# Antibody edits against UPF0225 protein E2I14_16750

Target, UPF0225 protein E2I14_16750 (possibly a single domain of it): MAKSNQALDCPCGTGKKFEQCCGVYLSGQELAPNALALMRSRYTAYVMEDQAYLQKTWHASTRPAVQLDQQESCKWLGLTIVAQQQDAQHGTVEFIAKYKVNGRAQRLHEKSNFVLEDGAWLYVDGVFPDQ

Starting antibody Fv, numbered sequentially along each chain: VH: DVQLQESGPSLVKPSQTLSLTCSVTGDSISSGSWSWIRKFPGNRLEYMGFVSIGGGTIYNPSLKSRISITRDTSKNQYYLDLNSVTTEDTATYYCANKKLTYWGQGTLVTVSA VL: DIVLTQSPATLSVTPGNSVSLSCRASQSVGLFLHWYQQKSHESPRLLIKYFYIKMSGIPSRFSGSGSGTDFTLSINSVETEDFGMYFCQQSEDDPKTFGGGTKLEIK

In silico complex, binder last:
């Protein structure tokens, strides 16, 4: 195998190249096939400040008001999947995302809920186990 | 659909302040971050800076303390002030969102005695 | 500041032929390289974001590739409407910077 160029690795942490991972979903080539793939793609969308993708993949019942840019810029440091479960129409993904704001490290620990509607997985809401 | 339009003087004298307005339609400016870009004669582009949703600013260090980007959400406008201009500030000035997906049509500002 | 070097400065081509435009970064910009087209008397138009993702409405003859430091915009079978300036732009680090541009002109 040729040497891996980590500069093109997907931000979501699968070890795959972006073009062959979340890029497939962010480009609109395919829909995320399950809740875990959707969650990873939404993390990558936060890294890339892709507000359109975040809005499109958010369930209408919980979707925030449209914003063209993120409220505050941060630097994402990585994603760890803690657990996930899925059946035909519902899924949960528990994850830890690390990020930096104003030079200070922060972490987000969330158990997120997803639903499949009209052939598309959508983020609904989440709970925060550490709170 | 978001649309942006620059307005302001086309001629400014050296040592004066260049002041431009960007009028935004199709969405509230409070929902985005907004930037100024300029294109010099010879086709060189420079990202000048932006004002974020929260009102904070980030400026290109090459402009140091000469630049100010402000906004008025009640008028749905944001502004560029560039102090102490010289002929080297002659350029076409564009307003755009932070990610440069929406652009104004641009306005040529000439700095000349 | 991250310097983006575009080459060639000018590219003369007969419509129907294919071309490649180069952008090299002074340090890795990872995925965060974008391509713009600017025709005479128009504003820049985002063609490709994140080195390879075409924006909606961009013809299939345009494509992008890259390695984190070396990026290519390809236009297969150039059409007359494609002539103009092409710029790369990086968003990895502040200040955001543009390349010097490549002028695509009729041969």
């Amino acid at each position: 195998m040729a040497k891996s160029n980590q500069a093109l690795d997907c931000p979501c942490g699968t070890g795959k190249k972006f073009e062959q991972c979340c890029g497939v979903y962010l480009s609109g080539q395919e829909l995320a096939p399950n809740a875990l793939a959707l969650m990873r793609s939404r993390y990558t969308a936060y890294v890339m400040e892709d507000q359109a993708y975040l809005q499109k993949t958010w369930h209408a019942s919980t979707r925030p008001a449209v914003q063209l840019d993120q409220q505050e810029s941060c630097k994402w440091l990585g994603l760890t999947i803690v657990a996930q479960q899925q059946d035909a129409q519902h899924g949960t993904v528990e994850f830890i995302a690390k990020y930096k704001v104003n030079g200070r490290a922060q972490r987000l620990h969330e158990k997120s809920n997803f639903v499949l509607e009209d052939g598309a997985w959508l983020y609904v809401d989440g709970v925060f186990p550490d709170q | 659909d978001v649309q942006l339009q620059e307005s302001g003087p086309s001629l400014v004298k050296p040592s004066q302040t260049l002041s431009l307005t960007c009028s935004v339609t199709g969405d509230s400016i409070s929902s985005g971050s907004w930037s100024w870009i300029r294109k010099f004669p010879g086709n060189r582009l420079e990202y000048m800076g932006f004002v974020s949703i929260g009102g904070g600013t980030i400026y290109n260090p090459s402009l140091k303390s000469r630049i100010s980007i402000t906004r008025d959400t009640s008028k749905n406008q944001y502004y560029l002030d560039l102090n102490s201009v010289t002929t080297e500030d002659t350029a076409t000035y564009y307003c755009a969102n932070k990610k440069l997906t929406y652009w104004g049509q641009g306005t040529l500002v000439t700095v000349s005695a | 500041d991250i310097v983006l070097t575009q080459s060639p400065a000018t590219l003369s081509v007969t419509p129907g032929n294919s071309v490649s435009l180069s952008c090299r970064a002074s340090q890795s910009v990872g995925l965060f390289l974008h391509w713009y087209q600017q025709k005479s008397h128009e504003s820049p138009r985002l063609l490709i974001k994140y080195f390879y993702i075409k924006m909606s409405g961009i013809p299939s003859r345009f494509s992008g590739s890259g390695s984190g430091t070396d990026f290519t915009l390809s236009i297969n079978s150039v059409e007359t409407e494609d002539f103009g300036m092409y710029f790369c732009q990086q968003s990895e680090d502040d200040p955001k910077t543009f390349g010097g541009g490549t002028k695509l002109e009729i041969k």

None of these binders has been made or tested, and all structures and binding effects are computed predictions.

## Trial 1: heavy Ser33Gln, heavy Lys98Arg and light Ile53Ser

Together, heavy Ser33Gln, heavy Lys98Arg and light Ile53Ser are predicted to render the binder far less potent than the starting design, which is the first baseline. In that design, heavy Ser33 in CDR-H1 grazes target Asp69, heavy Lys98 in CDR-H3 forms a salt bridge with target Glu49, and light Ile53 in CDR-L2 rests against target Phe18 and Ser27.

The variant cannot be placed reliably on the target. Glutamine adds length, arginine reshapes the positive charge and serine gives up nonpolar surface, but their effects cannot be separated. None is kept.

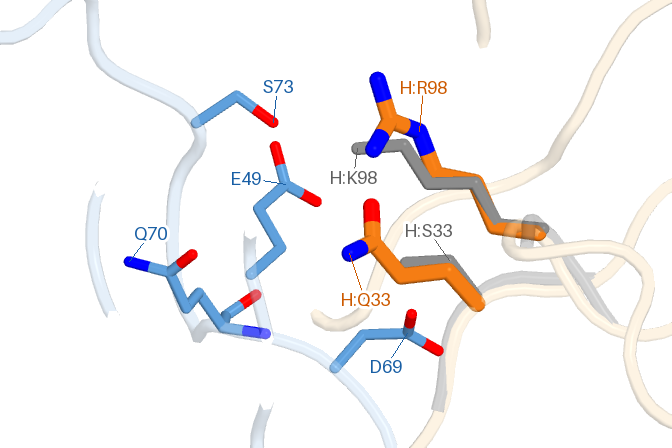
Heavy Ser33Gln and Lys98Arg are overlaid on the baseline pose near target Glu49 and Asp69, with old side chains gray, new ones orange and target residues blue. Only one of the repeated predictions is pictured each time, with dashes for its possible hydrogen bonds; only those that persist from model to model count as bonds in the text.

## Trial 2: light Tyr52Phe

The light Tyr52Phe variant is predicted to bind the target about as well as the baseline. In CDR-L2, the tyrosine lies against target Phe18 and Glu19 and hydrogen bonds to the backbone of helical Gly23. Phenylalanine loses that bond but contacts all three residues, suggesting that the ring matters more than its hydroxyl. The baseline keeps tyrosine.

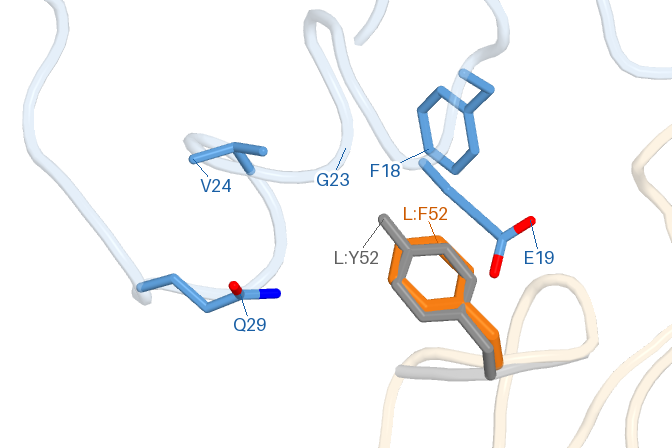
Light Tyr52Phe is shown with target Phe18, Glu19 and Gly23.

## Trial 3: light Tyr50Gln

The light Tyr50Gln edit is thought to leave this binder much less able to bind the target. Light Tyr50, also in CDR-L2, both presses against target Met48 and hydrogen bonds to its backbone. With glutamine, no dependable binding arrangement emerges. An amide can still donate a hydrogen bond, but it probably cannot replace the ring's reach and broad contact with methionine. The edit is dropped.

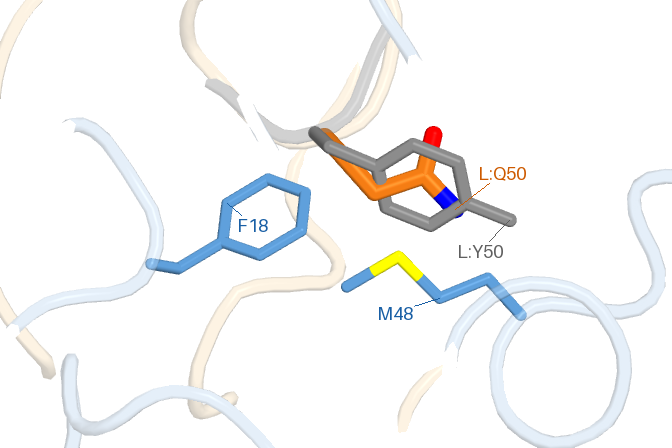
Light Tyr50Gln is overlaid on the baseline pose beside target Phe18 and Met48.

## Trial 4: light Tyr50Glu

Versus the baseline, the light Tyr50Glu variant is probably a far weaker binder. Its position on the target is again unresolved. Glutamate removes the ring that meets target Met48 and, when charged, cannot donate a hydrogen bond to a backbone carbonyl. Since neutral glutamine also fares badly, loss of the tyrosine is a likelier common cause than charge. Light Tyr50 stays.

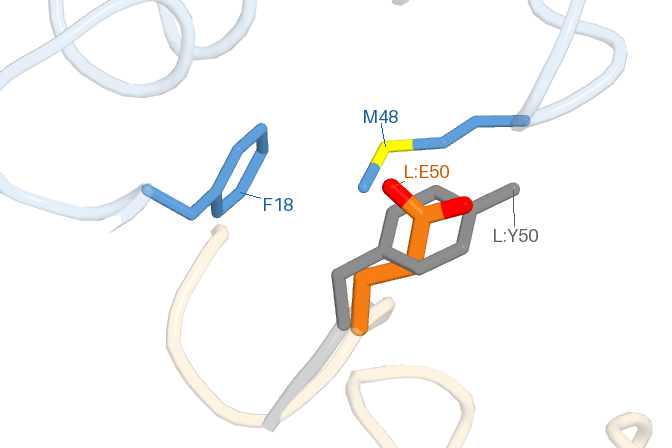
Light Tyr50Glu is superimposed on the baseline pose near target Phe18 and Met48.

## Trial 5: heavy Ile53His, light Leu31Tyr and light Ile53His

The predicted outcome of heavy Ile53His, light Leu31Tyr and light Ile53His is a large loss of binding. Heavy position 53 in CDR-H2 trades contact with target Asp69 for a glancing touch on Glu72. Light Leu31 in CDR-L1 sits against a nonpolar patch of target Leu8, Pro11, Phe18 and Met48; tyrosine loses Phe18 but reaches Asp9 and bonds to its backbone. Light His53 leaves target Phe18 and Ser27 to hydrogen bond with Asp50.

The binder shifts, breaking the salt bridges from heavy Lys98 to target Glu49 and from light framework Lys49 to target Asp50, as well as light Tyr50's hydrogen bond. New contacts, including a bridge from heavy Lys99 to target Glu49, apparently do not compensate. No edit can be singled out, and all are dropped.

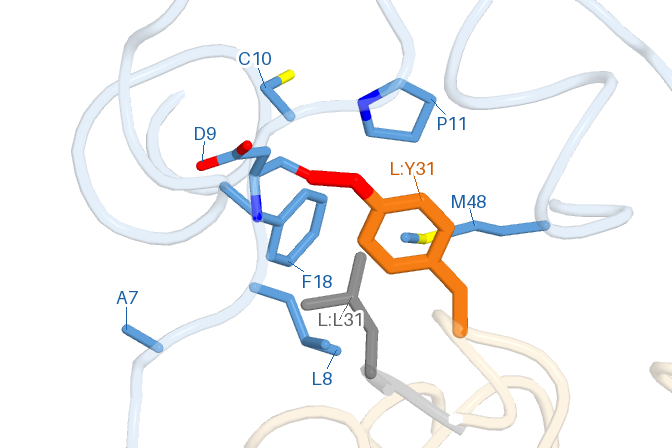
Light Leu31Tyr is shown among target Leu8, Asp9, Pro11, Phe18 and Met48.

## Trial 6: heavy Ser33Gly, heavy Gly54Glu and light Ile53Leu

Heavy Ser33Gly, heavy Gly54Glu and light Ile53Leu jointly render the binder much less potent in the prediction. Heavy position 33 loses its slight contact with target Asp69. Heavy position 54 in CDR-H2, previously without a stable partner, only brushes target Asn102. Light Leu53 meets target Met48 and Asp50 instead of Phe18 and Ser27.

The binder again moves, losing both original salt bridges and heavy Ile53's contact with target Asp69. Light Lys49 and Tyr50 pick up contacts with target Glu49, but these seem a poor exchange. The baseline is unchanged.

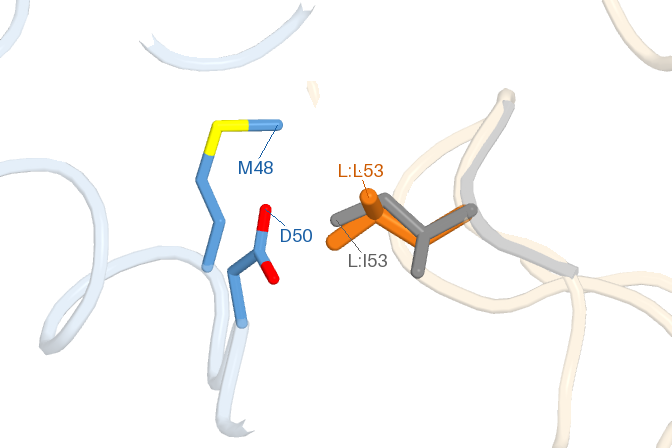
Light Ile53Leu is shown near target Met48 and Asp50, with the old binder overlaid on the new pose.

## Trial 7: light Phe51His

The light Phe51His variant is expected to bind the target far worse. This CDR-L2 phenylalanine lies against Leu8 and Glu19, both in target loops. The histidine variant has no trustworthy placement. Its smaller, more polar ring is plausibly a poor partner for leucine and the carbon stretch of glutamate. Phenylalanine is retained.

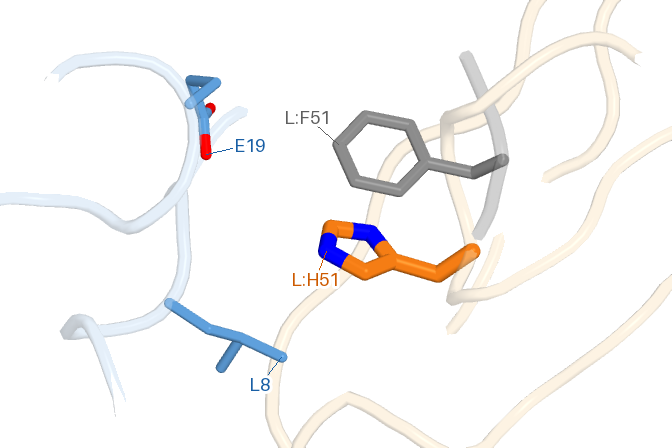
Light Phe51His is shown with target Leu8 and Glu19.

## Trial 8: light Phe32Ala

Light Phe32Ala is thought to leave this binder far less able to bind the target. The CDR-L1 ring touches target Met48, whereas alanine makes no lasting contact. The binder slides, losing both original salt bridges and heavy Ile53's contact with target Asp69, while heavy Lys99 gains a bridge to target Glu49. Such widespread change suggests that the ring helps seat the whole antibody. The edit is not kept.

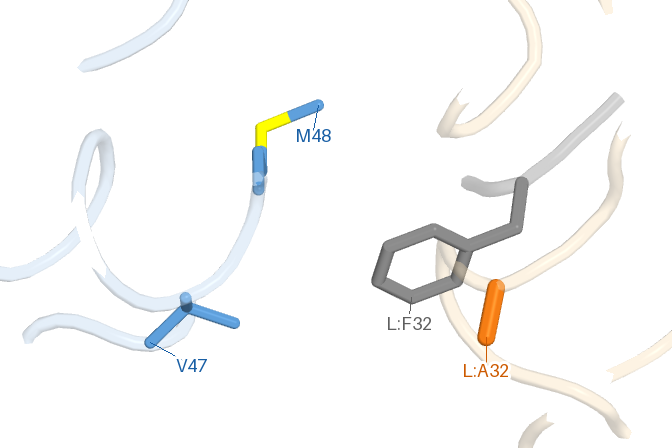
Light Phe32Ala is shown beside target Val47 and Met48.

## Trial 9: heavy Ser31Ala

Versus the baseline, the heavy Ser31Ala variant is probably about an equally good binder. The CDR-H1 serine skims the target loop from Val66 to Asp69. With alanine, a hydrogen bond forms between the main chain here and that of target Asp69. The serine hydroxyl appears dispensable, and the new bond brings no evident net benefit. The baseline keeps serine.

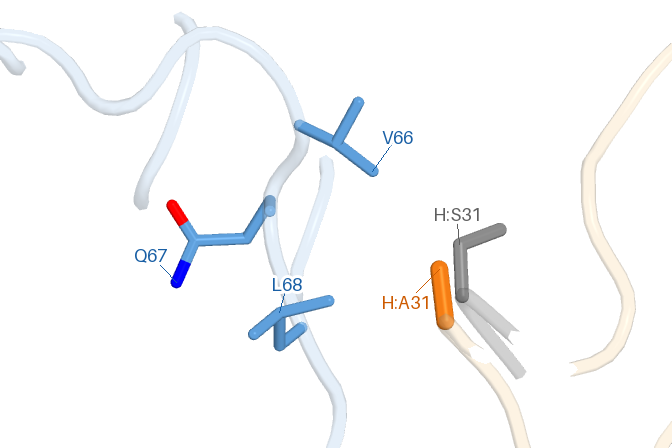
Heavy Ser31Ala is shown alongside target Val66, Gln67 and Leu68.

## Trial 10: heavy Ser31Thr, Gly32Arg and Gly54Ser

The computed outcome of heavy Ser31Thr, Gly32Arg and Gly54Ser is a gain in binding. Where serine only skimmed the loop, heavy Thr31 nestles against target Val66 and Leu68 and forms the main-chain bond to Asp69. Heavy Arg32 turns glycine's faint contact into a firm one with target Asp69, although no salt bridge appears. Heavy Ser54 comes just within reach of target Gln71, and heavy Lys99 gains a hydrogen bond to target Gln51.

Threonine's extra methyl suits nonpolar neighbors, and arginine's charge suits an acidic loop. Alanine made the same main-chain bond without a gain, so fuller side-chain contact may be what helps, though no single edit can take credit. All three enter the baseline.

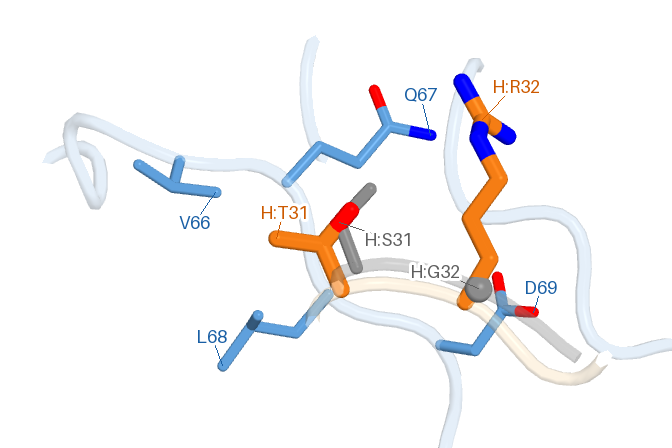
Heavy Ser31Thr and Gly32Arg are shown against target Val66, Gln67, Leu68 and Asp69.

## Trial 11: heavy Ser33Tyr, light Gly30Val and light Phe51Leu

Heavy Ser33Tyr, light Gly30Val and light Phe51Leu are predicted to render the binder far less potent than the new baseline. There, the backbone of heavy Ser33 hydrogen bonds to target Asp69, light Gly30 in CDR-L1 grazes target Ala7 and Leu8, and light Phe51 meets target Leu8 and Glu19.

The variant settles into no credible arrangement. Added bulk at the two small residues could crowd the interface, and leucine lacks phenylalanine's flat face, but the cause remains open. All three are discarded.

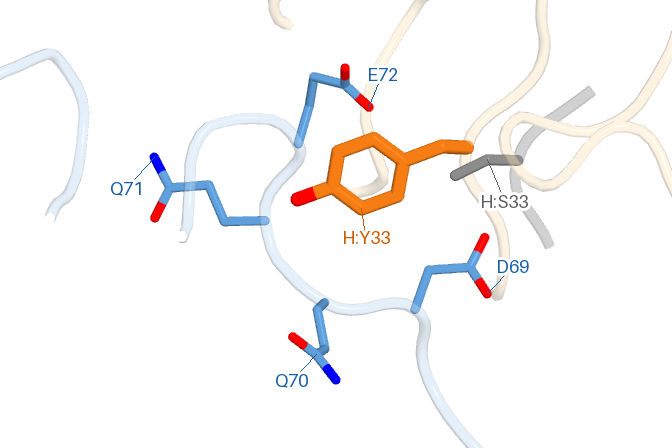
Heavy Ser33Tyr is shown by the target loop from Asp69 to Glu72.

## Trial 12: heavy Ser52Phe

The heavy Ser52Phe variant is predicted to bind the target better. The CDR-H2 serine hardly reaches target Gln71, while phenylalanine lies along Gln71, Glu72 and Ser73. These residues are polar, but their carbon atoms and backbone offer a surface that a ring can cover, which probably explains the gain. The edit joins the baseline.

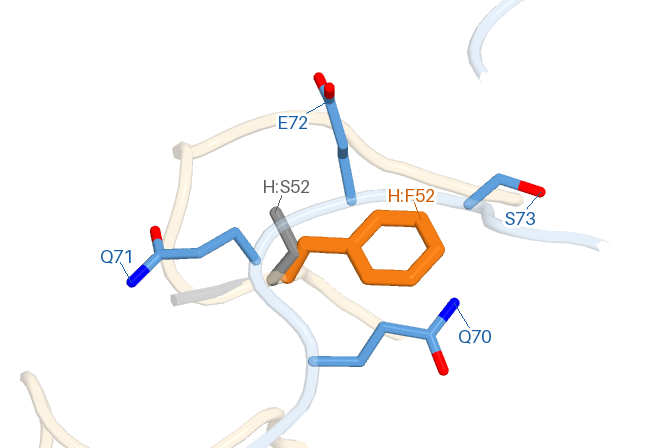
Heavy Ser52Phe is shown with target Gln70, Gln71, Glu72 and Ser73.

## Trial 13: heavy Phe52Tyr, light Phe32Tyr and light Lys49Arg

The variant with heavy Phe52Tyr, light Phe32Tyr and light Lys49Arg is thought to be much less able to bind the target. In the baseline, heavy Phe52 covers target Gln71 to Ser73, light Phe32 now only brushes target Val47 and Met48, and light Lys49 pairs with target Asp50.

Although each edit is conservative, the variant's placement is uncertain. Two added hydroxyls and a bulkier charged group may be hard to accommodate, but the contacts cannot say which matters. None is carried forward.

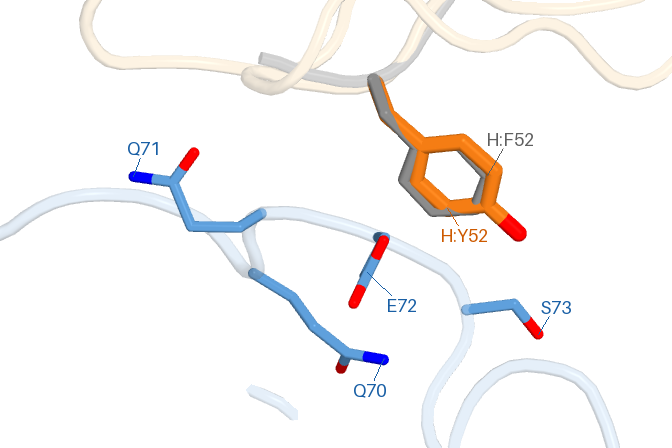
Heavy Phe52Tyr is overlaid on the baseline pose beside target Gln70 to Ser73.

## Trial 14: heavy Ser33Leu, light Leu31Ile and light Tyr50Leu

Versus the baseline, the variant combining heavy Ser33Leu, light Leu31Ile and light Tyr50Leu is probably a much weaker binder. The edits enlarge the residue whose backbone bonds to target Asp69, move a branch point at the target's Leu8 patch, and remove the ring and hydroxyl that hold target Met48. No convincing complex results. The loss fits the earlier light Tyr50 trials, though the other two edits may contribute. The baseline stands.

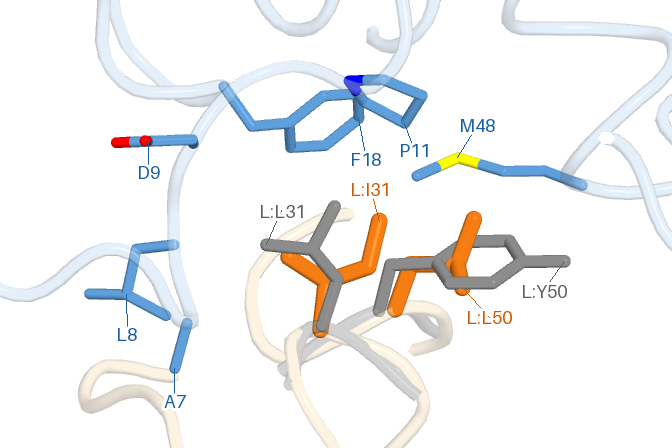
Light Leu31Ile and Tyr50Leu are overlaid on the baseline pose near target Leu8, Pro11, Phe18 and Met48.

## Trial 15: light Phe32Lys

The expected outcome of light Phe32Lys is a loss of binding. Phenylalanine touches target Val47 and Met48 only lightly, whereas lysine hydrogen bonds to the Val47 backbone and lies against Met48. Light Tyr52 also gains contact with target Gly23.

These added contacts do not explain the loss. Burying a charge may be costly, or the ring may support the binder's own loops, which would also fit the alanine result. The edit is dropped.

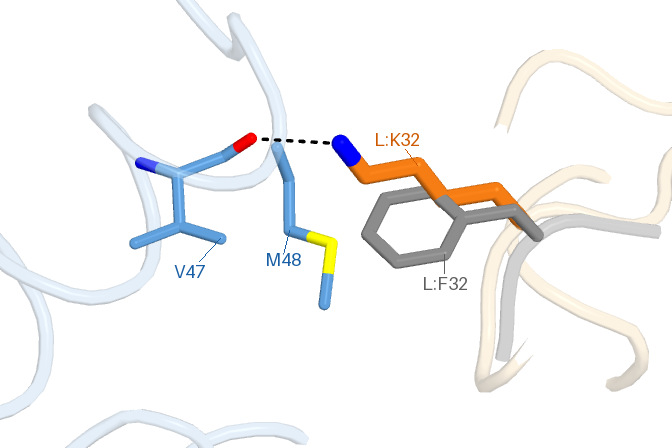
Light Phe32Lys is shown next to target Val47 and Met48.

## The resulting design

The best design is the baseline from trial 12, carrying heavy Ser31Thr, Gly32Arg, Ser52Phe and Gly54Ser with the light chain unchanged. Its interface is modelled with confidence, and it is predicted to bind far better than the start.

Final sequence: VH: DVQLQESGPSLVKPSQTLSLTCSVTGDSISTRSWSWIRKFPGNRLEYMGFVFISGGTIYNPSLKSRISITRDTSKNQYYLDLNSVTTEDTATYYCANKKLTYWGQGTLVTVSA VL: DIVLTQSPATLSVTPGNSVSLSCRASQSVGLFLHWYQQKSHESPRLLIKYFYIKMSGIPSRFSGSGSGTDFTLSINSVETEDFGMYFCQQSEDDPKTFGGGTKLEIK

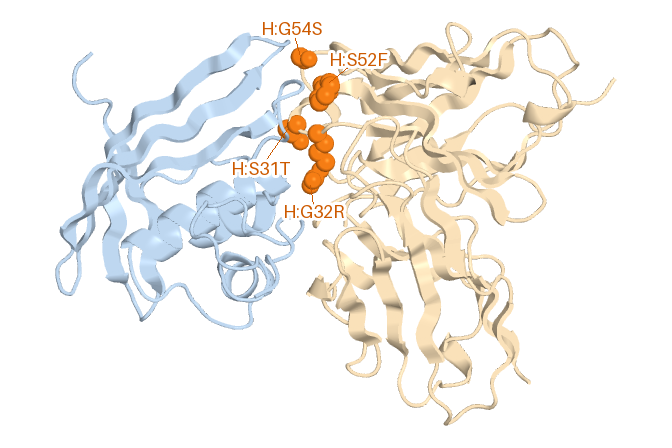
The whole final complex shows the target in pale blue, the binder in pale orange and side chains that differ from the start as orange spheres.

## What the target wants from a binder

The predictions favor aromatic and nonpolar light-chain residues around target Leu8, Pro11, Phe18 and Met48. Single edits support tyrosine at light 50, phenylalanine at light 32 and 51, and either ring at light 52. Light Leu31 and Ile53 complete this surface, while heavy Lys98 and light Lys49 pair with target Glu49 and Asp50, though these four are only changed in combinations. Heavy Lys99 adds hydrogen bonds to target Glu49 and Gln51.

The predicted gains come from covering the target loop from Val66 to Ser73. Phenylalanine at heavy 52 helps on its own, and heavy Thr31, Arg32 and Ser54 help as a group, with Ser54 hydrogen bonding to the target Gln71 backbone in the final design. Heavy Ile53 lies on the same loop, and every combination that replaces heavy Ser33 fares poorly, so serine is the cautious choice there.

The predictions disfavor replacing the rings at light 32, 50 and 51 with small, polar or charged side chains, and disfavor changes that move the binder off its two salt bridges, even when new hydrogen bonds form elsewhere.